# Editing a minibinder against a Prevotella corporis sce7725 family protein

A phenylalanine on one of the target's helices is the landmark of this site, with several binder side chains gathered around its ring. The target is a sce7725 family protein from Prevotella corporis, possibly just one domain of it, and the binder is a 92-residue minibinder. All structures and binding effects here are model predictions, and experiments might show something different.

Target sequence: MYYPLLRGRQFELLALRGLSDDARYRQFVIPIIEPVRLDLKSLQLANDKFAECDCHSYLIVNPSVGEIADDDSPQLISDFLHNPAEKGLAFRPAFLCDEWLLENKGQLKSFNNALLVCMNVNSTSKCKFT

Starting binder: QEIIARFSPADGEFTEEQMQAIGQILAELYKSTDSKKEKFVILIMYSELARKYAKPKGKSDKEAEKIMIKFFKISEEEYKELMKEYEEYRKQ

The predicted pose of the binder on its target:
């Protein structure tokens, strides 16, 4: 099983929505999506498609980059994950292992299936898609 | 219950044979789609997968790009079209 880290921009989310129709993709790839925008509409659309396809994915609750990298955004994303659309929740929670998480362990405990994403200081595991 | 995972590339949890097998799956997905967005995201996934193998050898970004183009059998015209869509993405 391959767990690529991707930024949750419209470009990536549209591509992942298309790939979710392919059984080989669903069988071998589980993306870890780091949101970057305050507007969650593209994530909601991706969630609904993934739920219909039974496609697995992780969503980072404490993003480190983009306009969404703000102290209030973990609560916004946590609320999104606790209040899924009619088609249910396809995203599972993920957390970056950083100082915010050490101070906010209650957010982690609010989920029983969270993934921890641990990164080395000298080796940023995130892909630089620039 | 917490799950600890290393994210991409497969941070020393895959053998070279497993990395090649995942690369082959990505190449098959690439051939199966006509969507430029899907093709480009597959190449991003491959680049991160291959970085685990190739980067200890000191290869430049340009050299890694050529290896990827050869592996996926991408024409010069196709690559230019993908990069055009990527440049539009970068402006966002």
């Amino acid at each position: 099983m391959y767990y690529p880290l991707l930024r949750g921009r419209q470009f990536e989310l549209l591509a992942l929505r298309g790939l979710s129709d392919d059984a080989r993709y669903r069988q071998f790839v589980i993306p870890i999506i780091e949101p970057v925008r305050l507007d969650l509409k593209s994530l909601q659309l991706a969630n609904d498609k993934f739920a219909e396809c039974d496609c697995h994915s992780y969503l980072i609750v404490n993003p480190s980059v983009g306009e969404i990298a703000d102290d209030d955004s973990p609560q916004l994303i946590s609320d999104f994950l606790h209040n899924p659309a009619e088609k249910g929740l396809a995203f599972r929670p993920a957390f970056l292992c950083d100082e915010w998480l050490l101070e906010n362990k209650g957010q982690l405990k609010s989920f029983n299936n969270a993934l921890l994403v641990c990164m080395n200081v000298n080796s940023t595991s995130k892909c630089k898609f620039t | 219950q917490e799950i600890i995972a290393r994210f991409s590339p497969a941070d020393g949890e895959f053998t070279e044979e497993q990395m090649q097998a995942i690369g082959q799956i990505l190449a098959e997905l690439y051939k199966s789609t006509d969507s430029k967005k899907e093709k480009f995201v597959i190449l991003i996934m491959y680049s991160e997968l291959a970085r685990k193998y190739a980067k200890p050898k000191g290869k430049s970004d340009k050299e890694a790009e050529k290896i990827m183009i050869k592996f996926f059998k991408i024409s010069e015209e196709e690559y230019k079209e993908l990069m055009k869509e990527y440049e539009e993405y970068r402006k966002q």

That phenylalanine is the target's F11. The binder's second helix lies across it and the nearby A15 and L19, while the first helix meets the target's Y2, R24, Y25 and F28. Each variant is made from the incumbent, the best design so far, and is ranked against it.

## E2->L, K37->P and E38->D

Binder E2, in the first strand, has no lasting target contact. In the second helix, K37 rests against the target's F11, L14 and A15, and E38 against A15, G18 and L19. With all three edited, the variant ranks far lower.

No reliable bound arrangement emerges. Proline may disrupt the helix and aspartate may be too short, but the edits come together, so none can be singled out.

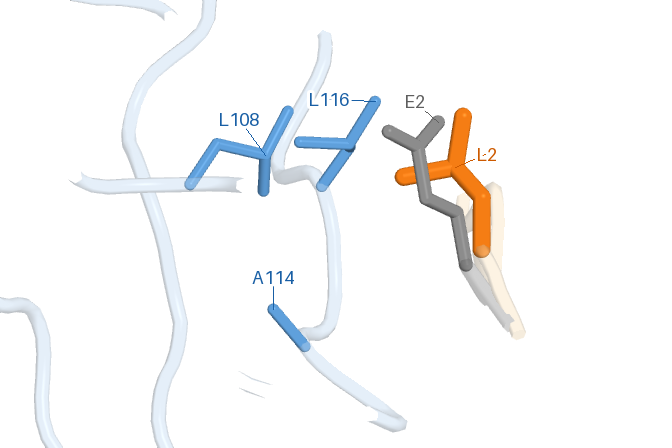
E2->L near the target's L108, A114 and L116, with the old side chain gray, the new one orange and target residues blue. Here and below, any dashes link polar atoms that lie close in one sampled model; the text counts only contacts that most of the models share.

## A5->W

Binder A5, in the first strand, touches the target's L115. Swapping its methyl group for tryptophan leaves the ranking about level.

The binder repositions, W5 meets the target's C118 and V121, and binder Q1 gains a hydrogen bond to the backbone of target F111. This edge seems to accept bulk without rewarding it, and the starting design remains the incumbent.

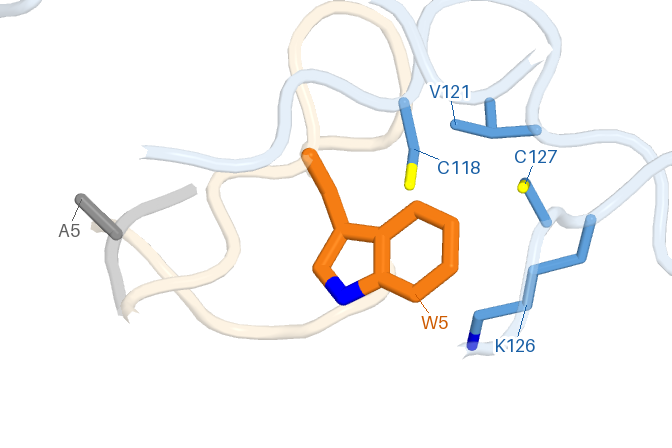
A5->W with the target's C118, V121, K126 and C127, the old binder overlaid on the new pose.

## E48->Y

Binder E48, in the second helix, only grazes the target's Y2. The tyrosine variant ranks about the same.

Y48 forms a hydrogen bond to the backbone of target L5, and binder Y89 adds contacts with target Q10 and F11, but binder M45 loses target Y2. Gains and losses may cancel, and the edit is not kept.

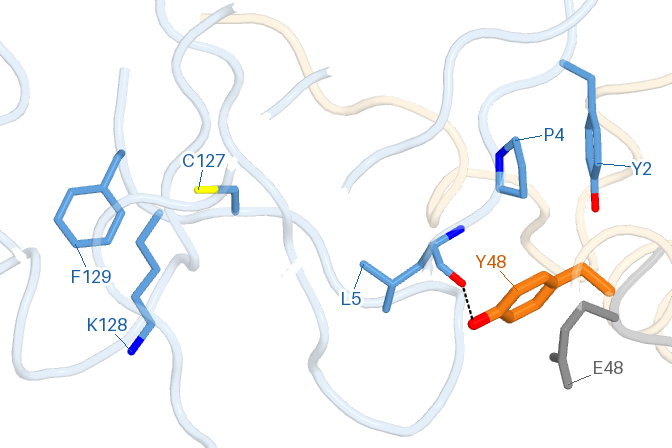
E48->Y with the target's Y2, P4, L5, C127, K128 and F129.

## E38->Y

Here binder E38, which lies against the target's A15, G18 and L19, is edited alone. Tyrosine sends the design far down the ranking.

The binder can no longer be placed with confidence. Small alanine and glycine residues let helices approach closely, so this spot may suit glutamate's slim, flexible chain, and perhaps its charged tip, better than a rigid ring.

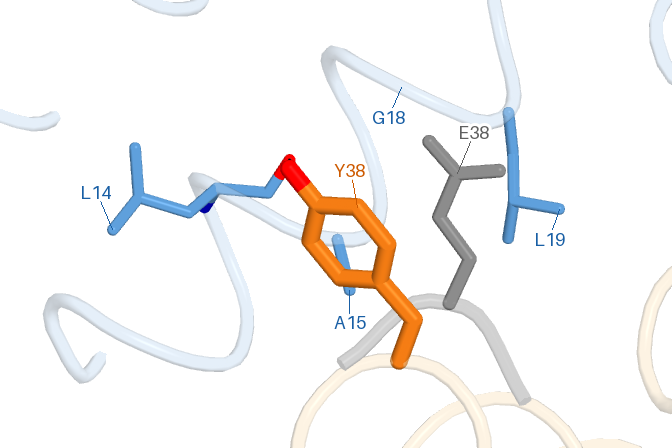
E38->Y beside the target's L14, A15, G18 and L19.

## V41->T

Binder V41 sits in the second helix, touching the target's F11, E12 and A15. Threonine has nearly the same shape, with a hydroxyl replacing a methyl. This variant ranks lower.

T41 keeps only A15. The binder moves, and its F40 loses target F11, although its I44 picks up that ring. The likely lesson is that a polar group is poorly suited to this largely nonpolar patch, even when the shape is preserved.

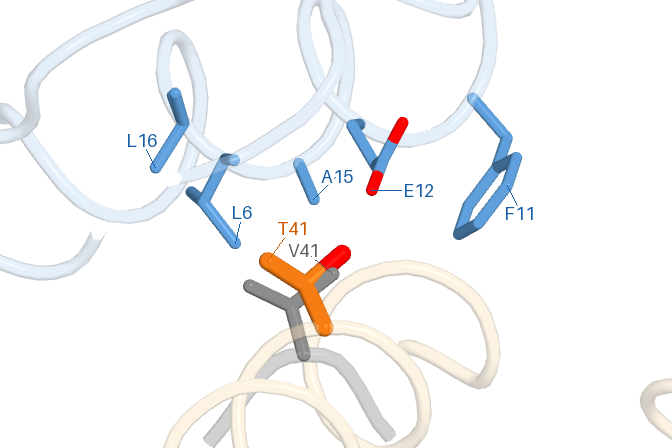
V41->T among the target's L6, F11, E12, A15 and L16.

## F7->E

Binder F7, in the loop after the first strand, contacts the target's L5 and K126. Trading the ring for an acid makes little difference to the ranking.

E7 stays against K126 but loses L5, and the binder settles differently. An acid near a lysine might offset the lost nonpolar contact, though no salt bridge is seen. The incumbent keeps F7.

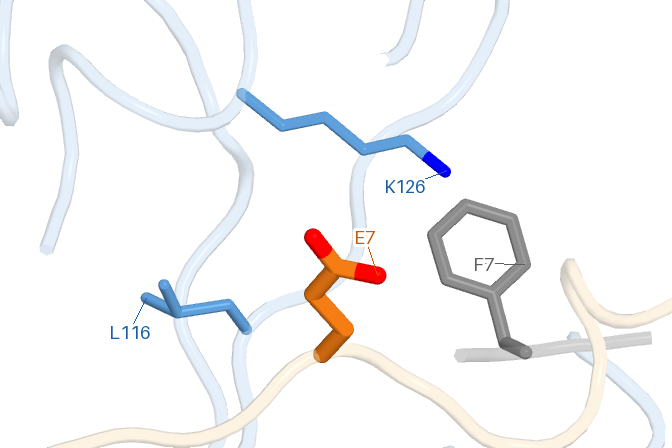
F7->E with the target's L116 and K126, the old binder overlaid on the new pose.

## L29->I

In the first helix, binder L29 lies against the target's D22 and Y25. Its isomer isoleucine ranks higher, and this variant becomes the incumbent.

I29 retains both partners and adds the target's R24, while the binder adjusts and its M45 loses target Y2. Isoleucine branches closer to the backbone, which may fit better against the tyrosine ring and the nonpolar stem of the arginine.

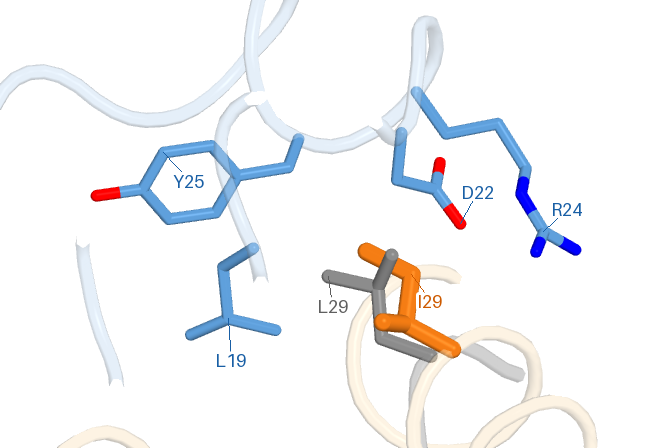
L29->I facing the target's L19, D22, R24 and Y25.

## S8->Q, I25->G and Y89->W

Binder S8 is a loop residue without a steady partner. I25, in the first helix, touches the target's F28, and Y89, in the fourth, touches the target's F11. Together the edits rank higher, and all three join I29 in the incumbent.

W89 spreads across the target's Q10, F11 and L14, while Q8 just brushes K126. G25 hardly reaches target F28, but binder L26 and I29 now meet that ring. Removing a side chain may let the first helix settle closer, and tryptophan offers a broader face, but no edit can take the credit alone.

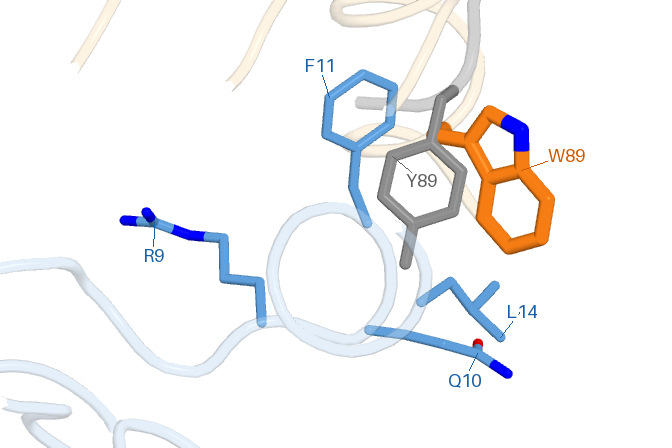
Y89->W beside the target's R9, Q10, F11 and L14.

## K37->Q

Binder K37 lies along the target's F11, L14 and A15. With glutamine, which is shorter and uncharged, the design ranks far lower.

Q37 holds F11 and A15 but misses L14. The binder also shifts, and its L26 and I29 come off target F28. Lysine's long hydrocarbon stem may be serving as a packing surface, with its charged end left toward water.

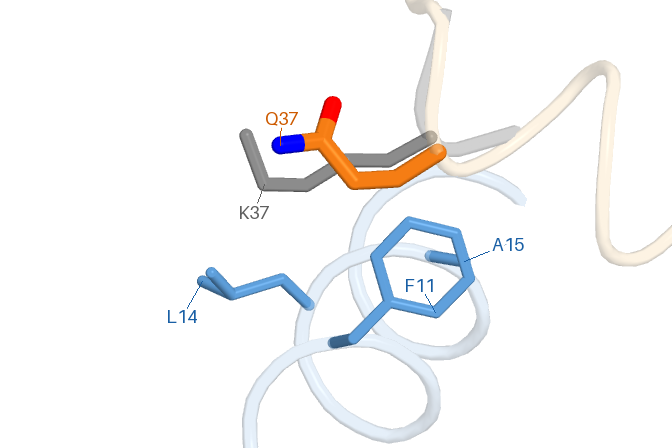
K37->Q against the target's F11, L14 and A15.

## I42->Y

Binder I42, in the second helix, touches the target's L19. A steep fall in rank follows its replacement by tyrosine.

The prediction yields no dependable complex, so there are no new contacts to read. A plausible explanation is that the space beside L19 fits a compact aliphatic group and cannot take a long aromatic one.

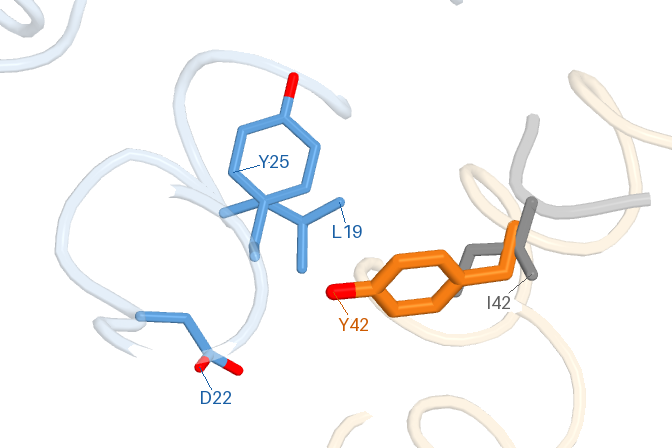
I42->Y near the target's L19, D22 and Y25.

## K37->L

Leucine puts a branched, wholly nonpolar side chain where binder K37 meets the target's F11, L14 and A15. The variant lands far below the incumbent.

L37 touches only F11. As the binder moves, its I29 loses target F28 and its L49 loses a backbone hydrogen bond to target Y2. Hydrophobicity alone apparently cannot stand in for lysine's reach or charge.

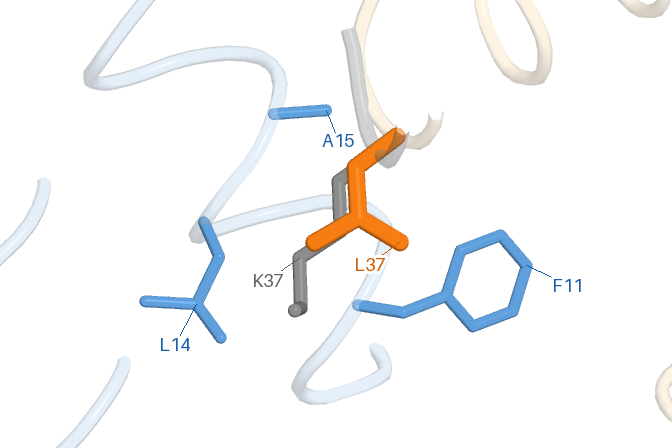
K37->L with the target's F11, L14 and A15.

## K37->A

Alanine trims binder K37, the neighbour of the target's F11, L14 and A15, to a methyl group. This design ranks much lower.

A37 still touches F11 and A15 but not L14, and binder L26 and I29 lose target F28. Glutamine, leucine and alanine all give up L14, which suggests that length matters. All three also remove the positive charge, so its role cannot be separated.

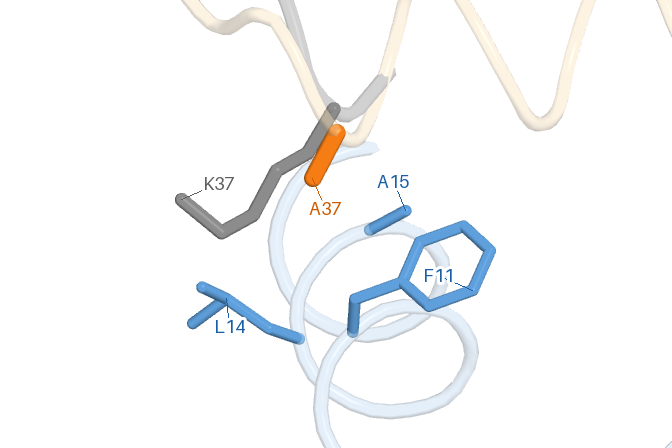
K37->A next to the target's F11, L14 and A15.

## R6->N

Binder R6, just past the first strand, makes only glancing contact with the target's L116. Asparagine ranks higher and is carried into the incumbent.

With the binder repositioned, N6 forms a backbone-to-backbone hydrogen bond with target C118 and rests against M119. Because that bond uses main-chain atoms, the benefit is probably indirect: a shorter side chain may let the loop approach the target's strand.

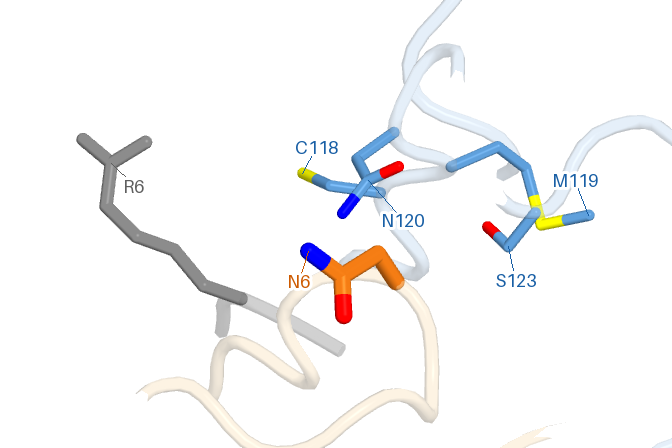
R6->N with the target's C118, M119, N120 and S123, the old binder overlaid on the new pose.

## W89->R

In the current incumbent, binder W89 leans on the target's F11. Arginine in its place drops the ranking sharply.

R89 still touches F11, but the binder shifts and its I44 loses that ring. Binder Y86 gains a hydrogen bond to target R9, without rescuing the design. A broad aromatic face probably covers F11 better than a flexible, charged chain does.

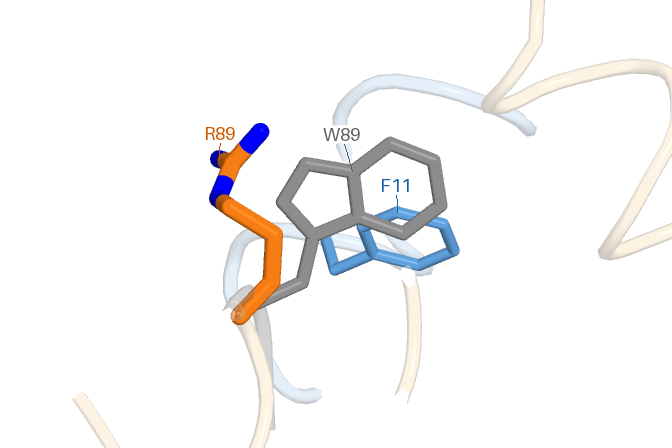
W89->R beside the target's F11.

## P9->G

Binder P9 sits in the loop after the first strand and has no persistent target contact. The glycine variant ranks far lower.

G9 has no steady partner either, so direct contacts do not explain the result. The binder moves, with its I44 losing target L6 and F11 and its M45 losing target Y25. Proline restricts the backbone whereas glycine frees it, so P9 may hold the loop in a shape that helps seat the binder.

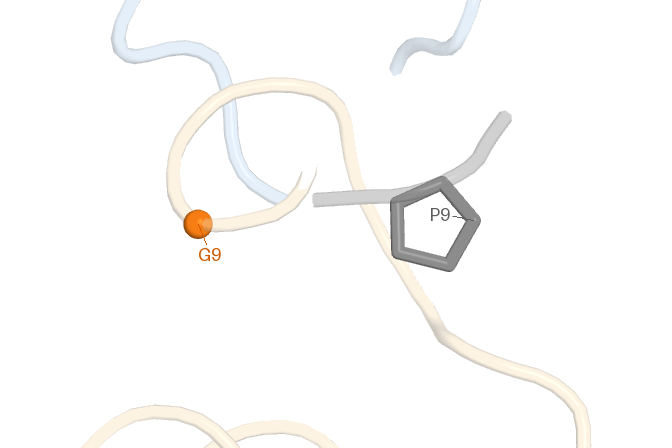
P9->G with the old binder overlaid on the new pose and no target residue close enough to draw.

## E38->I, I42->L and W89->R

Binder E38 contacts the target's A15, G18 and L19, I42 contacts L19, and W89 contacts F11. The combination falls well below the incumbent, a large drop.

Each new residue keeps its predecessor's partners, yet binder L26 and I29 lose target F28, and binder V41 loses target F11. W89->R is already very costly alone and could account for this, leaving the effects of the other edits unresolved.

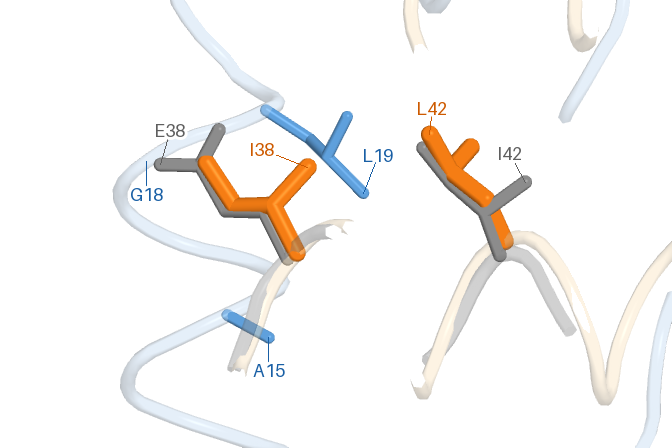
E38->I and I42->L facing the target's A15, G18 and L19.

## E38->I

Isoleucine now replaces binder E38 alone, opposite the target's A15, G18 and L19. The result ranks far lower.

I38 touches the same residues, while binder I44 loses target F11 and binder M45 loses target L6. These small changes do not clearly explain so large a drop. Taken with the tyrosine result, it suggests that glutamate's flexibility or charge matters here, and that keeping the same neighbours is not enough.

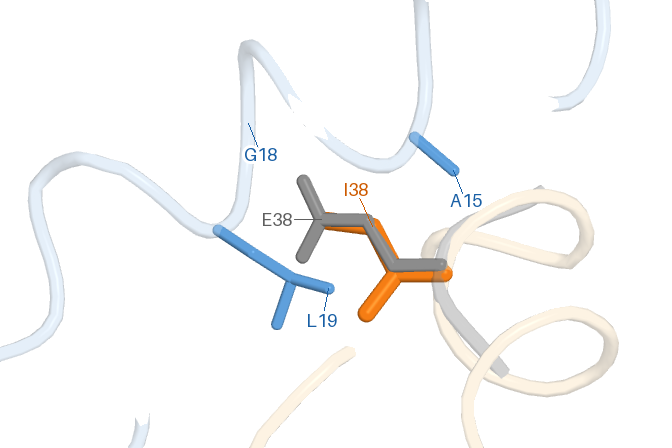
E38->I against the target's A15, G18 and L19.

## The final design

The best design overall carries R6->N, S8->Q, I25->G, L29->I and Y89->W. It ranks far higher than the start, and its interface is predicted with confidence.

Final binder: QEIIANFQPADGEFTEEQMQAIGQGLAEIYKSTDSKKEKFVILIMYSELARKYAKPKGKSDKEAEKIMIKFFKISEEEYKELMKEYEEWRKQ

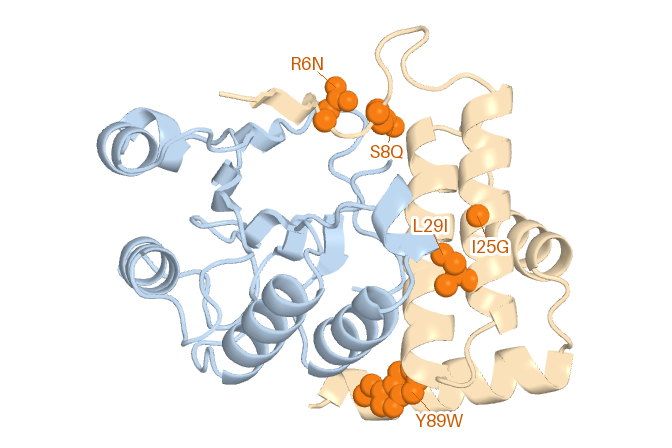
The whole final complex, with the target pale blue, the binder pale orange and the side chains that differ from the start shown as orange spheres.

## What this target wants from a binder

The predictions favor a largely nonpolar collar around the target's F11, formed by binder K37, F40, V41, I44, Y86 and W89. Position 41 does better with valine than with its polar look-alike, and position 89 with an aromatic ring than with arginine. Along the target's L14 to L19 stretch, they favor long, flexible, charged side chains at binder 37 and 38, and a compact aliphatic one at 42.

On the other flank, the favored design sets binder I29 against the target's R24, Y25 and F28, with binder I22 and L26 also covering F28. Backbone hydrogen bonds tie binder M45 and L49 to target Y2, and the short N6 to target C118. Binder positions 5, 7 and 48 tolerate the substitutions tried, though only in the starting design.

The predictions argue against shortening K37, putting tyrosine at 38 or 42, making 38 nonpolar or 41 polar, and loosening the loop with glycine at 9, even though that position has no steady contact with the target.